Substitutions in a helical minibinder against an O-methyltransferase

The surface covered on this O-methyltransferase was a patch of short helical stretches and loops, with aromatic and aliphatic side chains lying among charged ones. A 63-residue minibinder rested against it, mainly through its second and third helices. All structures were predicted, and every outcome came from scoring their interfaces, not from measurement.

Target sequence: MQQMWSEIDAYIESHLIPEDPILTQTLKNTDEKGYPDHLAVAANQGMLLQMLIQMNKCKRVLELGTFAAYSTMWLARALPDDGYILTIEGRDTHAALGQENIDNAKLPQTVELKVGRAADILRALPSDTEAFDFIFVDADKQSYPEYLELSLDLSHSGTVIVLDNVIRAGDILDPENHKPSIEGIREMYQAMQNHPKILSCTALQTVGSKGHDGFAIAIVK

Starting binder: NKEVEEAKEKTKEMFNDMIDQHDDADVFEAIMEYVDTFLDPEVEREVEEEWKKVRKEYKEKKQ

Each mutant was made from, and compared with, the best design so far. Substitutions always refer to the binder.

1. Phe28Tyr + Glu44Ile. In helix 2, Phe28 sat against the target's Tyr35, Pro36, Leu39 and His94, while Glu44 in helix 3 formed a salt bridge with target Arg91. The mutant ranked about the same and was not kept. Tyr28 preserved the packing and added a hydrogen bond to His94, but Ile44 hardly reached Arg91, and binder Glu48 lost its own bond to His94. Gains and losses may have cancelled.

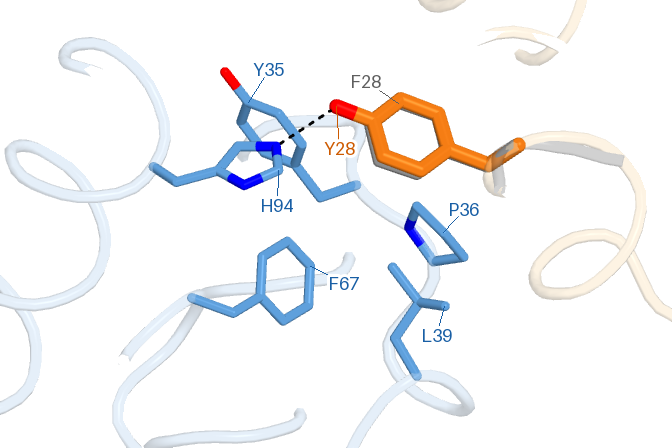
Phe28Tyr beside target Tyr35, Pro36, Leu39 and His94, with the old side chain gray, the new one orange and target residues blue. Here and below, any dashes link polar atoms that lie close in one sampled model; the description keeps to bonds found in a majority of the models.

2. Met32Glu + Trp51Tyr. Met32 lay against target Arg91; Trp51 covered target Pro36 and hydrogen-bonded to the Gly34 backbone. This was a far poorer predicted binder. No reliable pose emerged, so neither substitution could be singled out, though trading methionine for a carboxylate may have cost nonpolar packing.

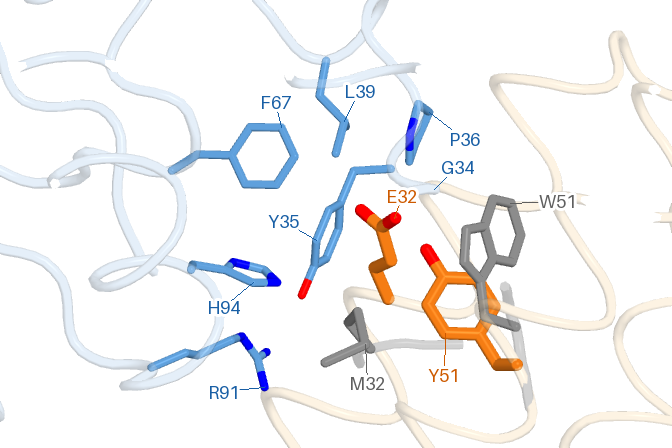
Met32Glu + Trp51Tyr laid onto the earlier pose, near target Gly34, Pro36 and Arg91.

3. Asp24Ile + Ala25Ser. Asp24 grazed target Pro36 and His38, and Ala25 nestled against His38 and Leu39. The pair was predicted to be very damaging. The model could not place the binder with confidence, leaving the cause open. Both new residues favor helices less than alanine does, and serine also brought polarity to a packing site.

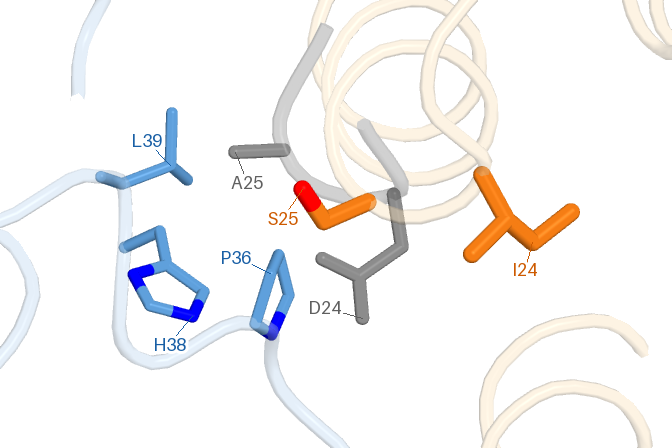
Asp24Ile + Ala25Ser laid onto the earlier pose, beside target Pro36, His38 and Leu39.

4. Phe28Glu + Asp36Glu. Phe28 occupied the patch between target Tyr35, Pro36, Leu39 and His94, and Asp36 paired with target Arg91. The mutant ranked far worse, with no dependable pose. Burying a charge in place of an aromatic ring was the likelier problem, although the longer acid at 36 could have contributed.

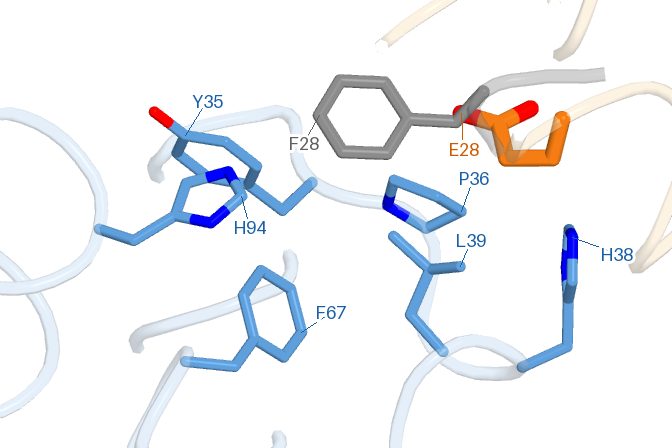
Phe28Glu among target Tyr35, Pro36, Leu39 and His94.

5. Asp24Glu + Arg45Ala. Both old residues were peripheral, Asp24 brushing target Pro36 and His38, and Arg45 brushing target Asp92 and Thr93. The substitutions were predicted to be harmless, but brought no gain and were dropped. Glu24 packed against Pro36 while approaching the target's like-charged Asp31 and Asp37, and Ala45 made no lasting contact. Neither position seemed to contribute much here.

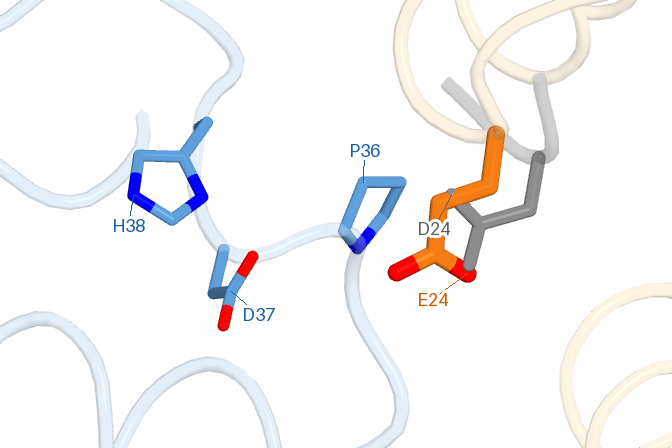
Asp24Glu near target Pro36, Asp37 and His38.

6. Glu29Ala + Lys52Arg. Glu29 formed a salt bridge with target Arg168, and Lys52 lay along target Gly34 and Tyr35. The result was a poorer predicted binder. Ala29 lost the bridge, while Arg52 still touched Gly34 but hydrogen-bonded to Tyr35 instead of packing against it. Either loss could have been responsible.

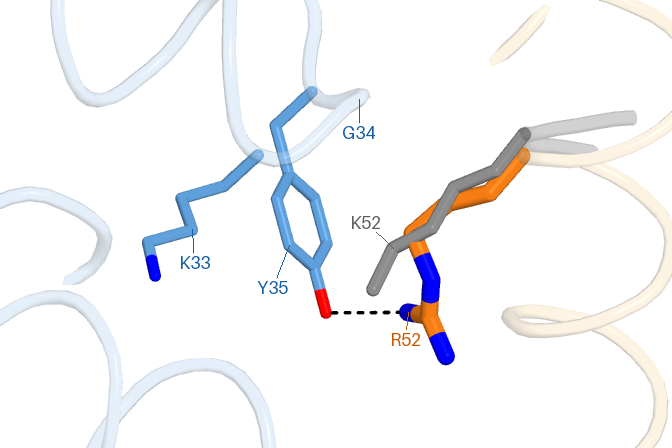
Lys52Arg beside target Lys33, Gly34 and Tyr35.

7. Phe28Tyr + Glu48Val. Phe28 touched target Tyr35, Pro36, Leu39 and His94, while Glu48 leaned on Tyr35 and hydrogen-bonded to it, Thr93 and His94. This mutant ranked better and became the best design so far. Tyr28 again bonded to His94, Val48 packed against Tyr35 and Thr93, and binder Glu44 gained a hydrogen bond to Thr93. Since Tyr28 had brought no net gain in mutant 1, the pairing may have mattered: tyrosine took over the bond to His94 while valine supplied a compact nonpolar neighbor.

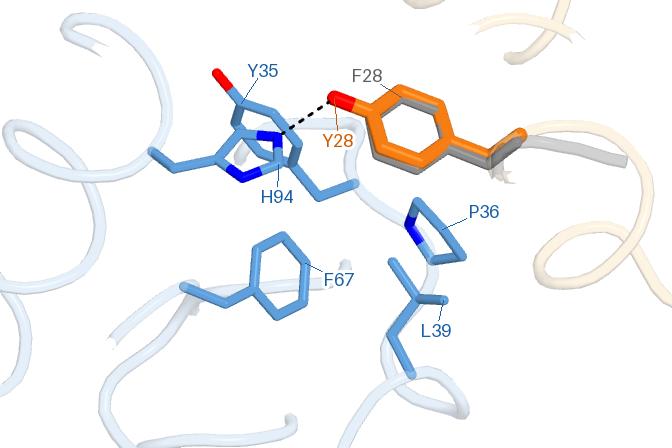
Phe28Tyr against target Tyr35, Pro36, Leu39 and His94.

8. Glu29Ile + Trp51Phe. Glu29 now had no steady partner, whereas Trp51 still contacted target Pro36 and the Gly34 backbone. The pair was predicted to be tolerated, and the best design so far stayed in place. Ile29 reached target Leu39, and Phe51 kept the Pro36 packing without the hydrogen bond. That bond appeared dispensable, unless the new isoleucine contact made up for it.

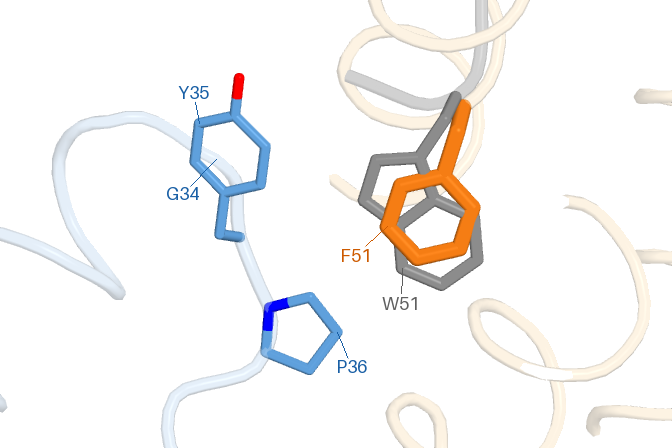
Trp51Phe next to target Gly34, Tyr35 and Pro36.

9. Asp36Tyr + Lys52Thr. Asp36 held a salt bridge to target Arg91, and Lys52 rested on target Gly34 and Tyr35. The combination was predicted to be severely harmful. No trustworthy pose was found, but tyrosine could not supply the charge, and short, branched threonine probably could not match lysine's reach.

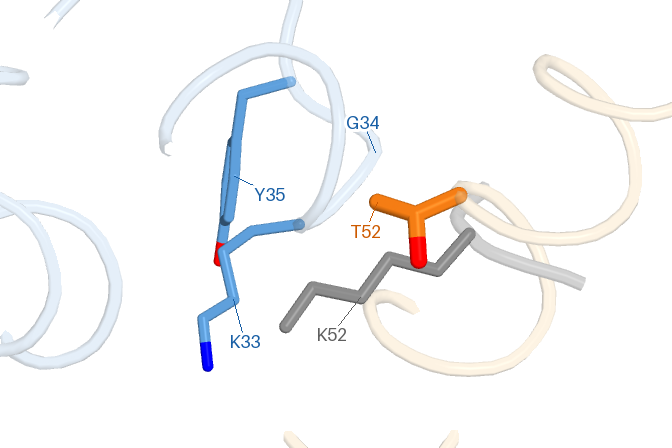
Lys52Thr near target Lys33, Gly34 and Tyr35.

10. Glu44Leu + Arg45Ser. Glu44 engaged target Arg91 and Thr93, and Arg45 by now formed a salt bridge with target Asp92. The mutant ranked worse. Leu44 retained only packing against Arg91, Ser45 scarcely met Thr93, and binder Val48 lost touch with Thr93. New hydrogen bonds from binder Asp23 and Glu33 to target His38 and Ser181, respectively, apparently did not offset two lost salt bridges.

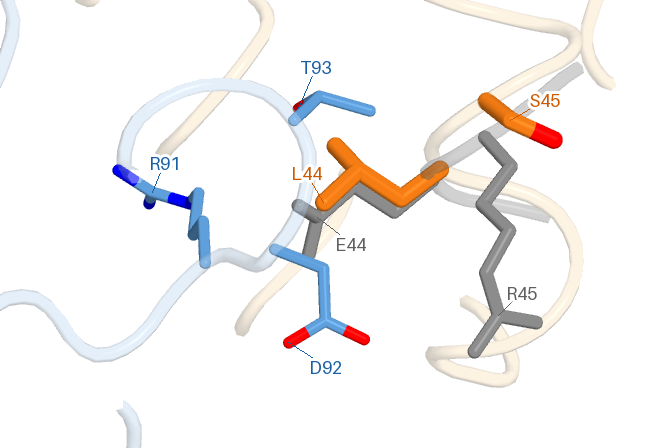
Glu44Leu + Arg45Ser facing target Arg91, Asp92 and Thr93.

11. Ala25Leu + Glu33Asp. Ala25 touched target His38 and Leu39, while Glu33 only skimmed target Arg168 and Lys179. The ranking was essentially unchanged, and neither substitution was retained. Leu25 reached target Pro36, His38, Ala40 and Phe67, and binder residues 23 and 24 gained hydrogen bonds. However, Asp33 had no steady partner, and both Leu25 and Tyr28 were off Leu39, suggesting that the bulk rearranged the packing without improving it.

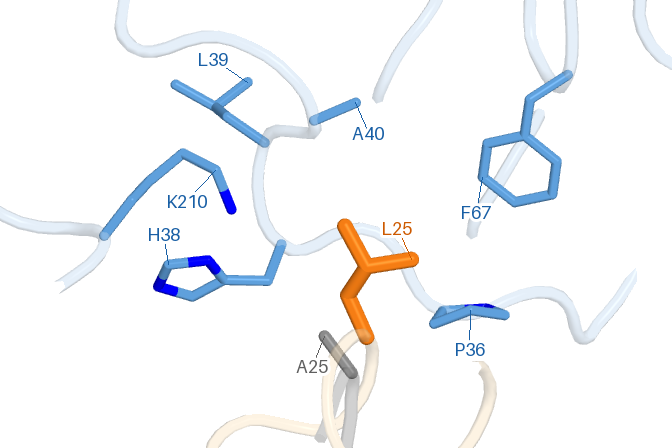
Ala25Leu among target Pro36, His38, Leu39, Ala40 and Phe67.

12. Tyr28Phe + Val35Lys. Tyr28 filled its patch and bonded to target His94, and binder Val35 lay just within reach of target Arg91. This was a much poorer predicted binder. Phe28 kept the packing but lost the hydrogen bond, Lys35 put a positive charge beside Arg91, and binder Glu44 lost its bond to Thr93. Phenylalanine had served in the starting design, so charge repulsion plausibly explained much of the drop.

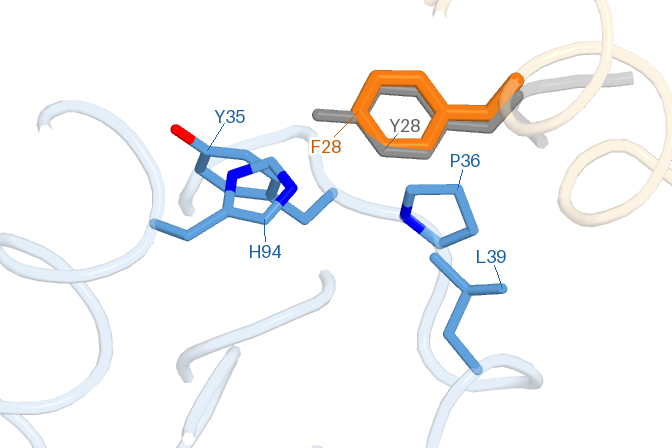
Tyr28Phe beside target Tyr35, Pro36, Leu39 and His94.

13. Ala25Met + Asp36Ser. Ala25 sat against target His38 and Leu39, and Asp36 paired with target Arg91. The pair was predicted to be harmful. Met25 reached Pro36, His38 and Phe67, with Tyr28 again losing Leu39, while Ser36 barely met Arg91 and binder Glu44 lost its Thr93 bond. Similar repacking had been tolerated with Leu25, which pointed toward the missing salt bridge.

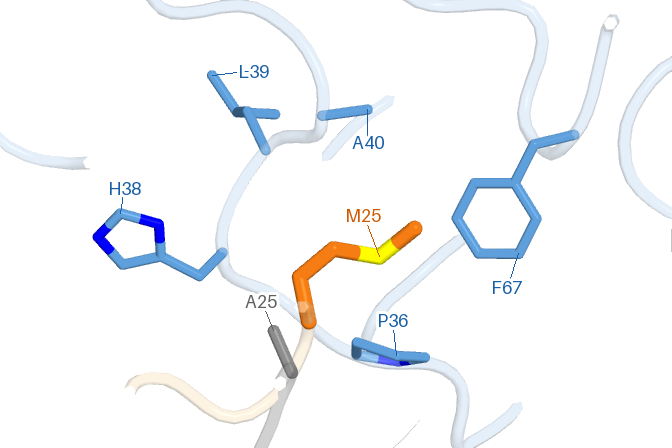
Ala25Met near target Pro36, His38, Leu39 and Phe67.

14. Ala25Gln + Tyr28Ile. These helix 2 neighbors together covered target Tyr35, Pro36, His38, Leu39 and His94. The mutant ranked far worse, and its placement was too uncertain to read contacts from. As in mutant 4, the ring at 28 was gone, a plausible cause, though a polar residue at 25 had also accompanied the large drop in mutant 3.

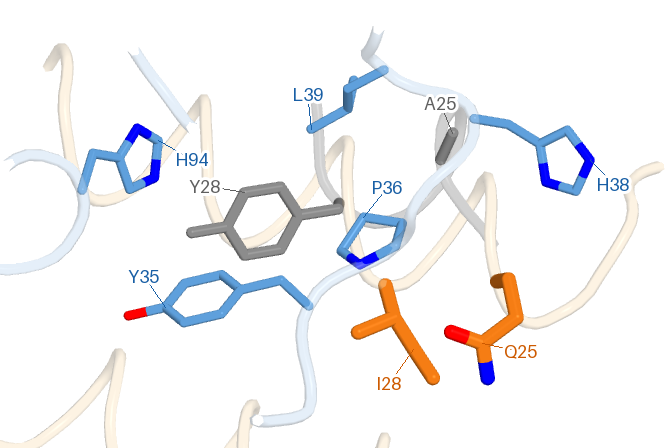
Ala25Gln + Tyr28Ile laid onto the earlier pose, by target Tyr35, Pro36, His38, Leu39 and His94.

15. Asp36Asn + Lys52Gln. Asp36 was paired with target Arg91, and Lys52 lay across target Gly34 and Tyr35. Neutralizing both gave a poorer predicted binder. Asn36 made only a glancing contact with Arg91; Gln52 kept Gly34 and bonded to the target's Lys33 backbone, but left Tyr35. Asparagine resembles aspartate in shape, so charge probably mattered at 36, though the lost Tyr35 packing also echoed mutant 6.

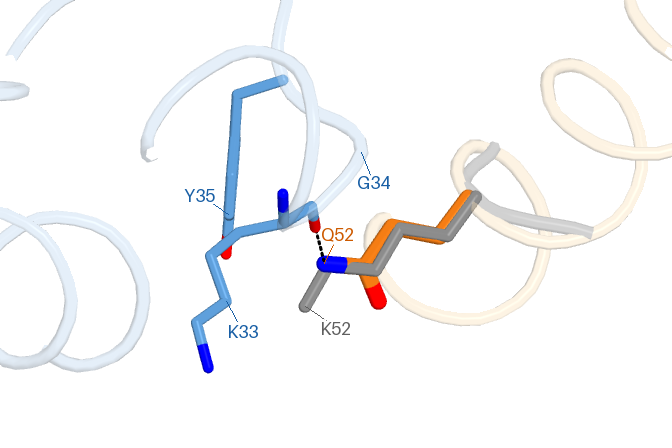
Lys52Gln beside target Lys33, Gly34 and Tyr35.

16. Glu50Leu + Trp51Phe. In helix 3, Glu50 had no steady target contact, while Trp51 touched target Pro36 and bonded to the Gly34 backbone. The pair was predicted to be advantageous and became the best design so far. Phe51 stayed on Pro36, and Leu50 likewise had no partner. Elsewhere, binder Asp23 gained packing and a hydrogen bond with target His38, and binder Glu33 bridged to target Lys179. The substituted residues' own contacts did not explain the gain; leucine may have acted indirectly by steadying the helix.

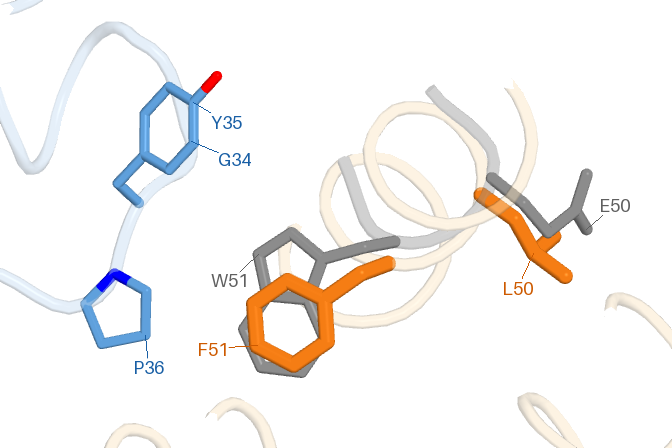
Glu50Leu + Trp51Phe near target Gly34, Tyr35 and Pro36.

17. Asp23Ser + Glu49Ala. Asp23, in the loop before helix 2, packed against and hydrogen-bonded to target His38, whereas Glu49 had no regular partner. The mutant ranked about level and was not adopted. Neither new residue held a target contact, and binder Glu29 moved from target Leu39 to a salt bridge with Arg168. The Asp23 contact therefore seemed optional, or replaceable.

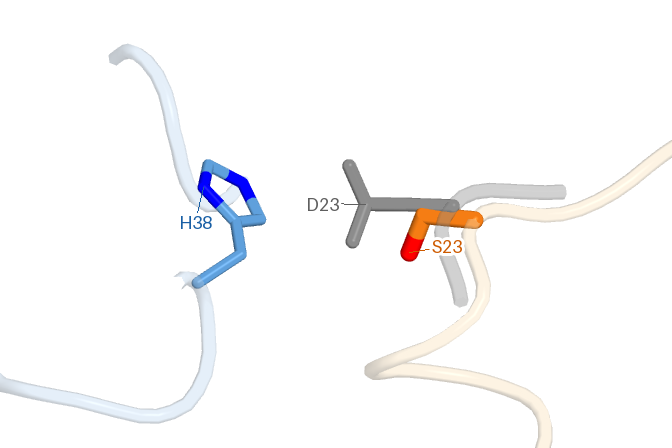
Asp23Ser next to target His38.

The best design overall was mutant 16, carrying Phe28Tyr + Glu48Val + Glu50Leu + Trp51Phe. It ranked far better than the start and had a confidently predicted interface.

Final binder: NKEVEEAKEKTKEMFNDMIDQHDDADVYEAIMEYVDTFLDPEVEREVVELFKKVRKEYKEKKQ

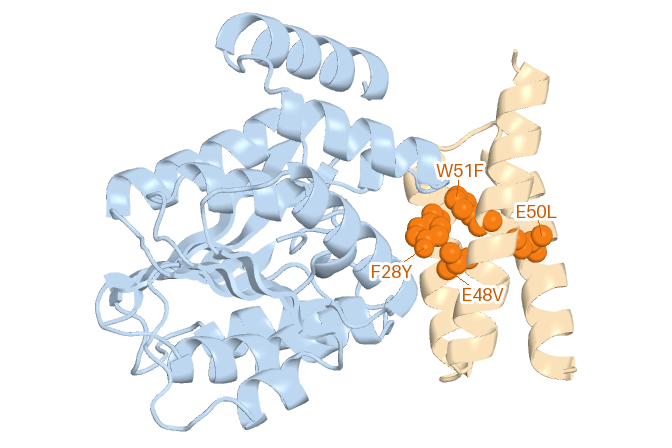
The final complex, with the target pale blue, the binder pale orange and side chains differing from the start as orange spheres.

Because substitutions came in pairs, the lessons for single positions remain inferences. The predictions favored an aromatic ring at binder position 28 against target Tyr35, Pro36, Leu39 and His94, preferably tyrosine bonding to His94 with valine alongside at 48. They also favored acids at 36 and 44 around target Arg91, especially Asp36, with Met32 packing there too. Along the target's Gly34 to Pro36 loop, they favored lysine at 52 and phenylalanine at 51, the latter together with Leu50. Binder Arg55 and Lys59 formed salt bridges with target Asp31 but were never varied. Position 25 suited alanine or leucine, and contacts from 23, 29 and 33 looked negotiable. The changes to avoid, on these predictions, were removing the ring at 28, replacing Asp36 or Lys52, putting a polar residue at 25 or an acid at 32, and placing a positive charge beside target Arg91.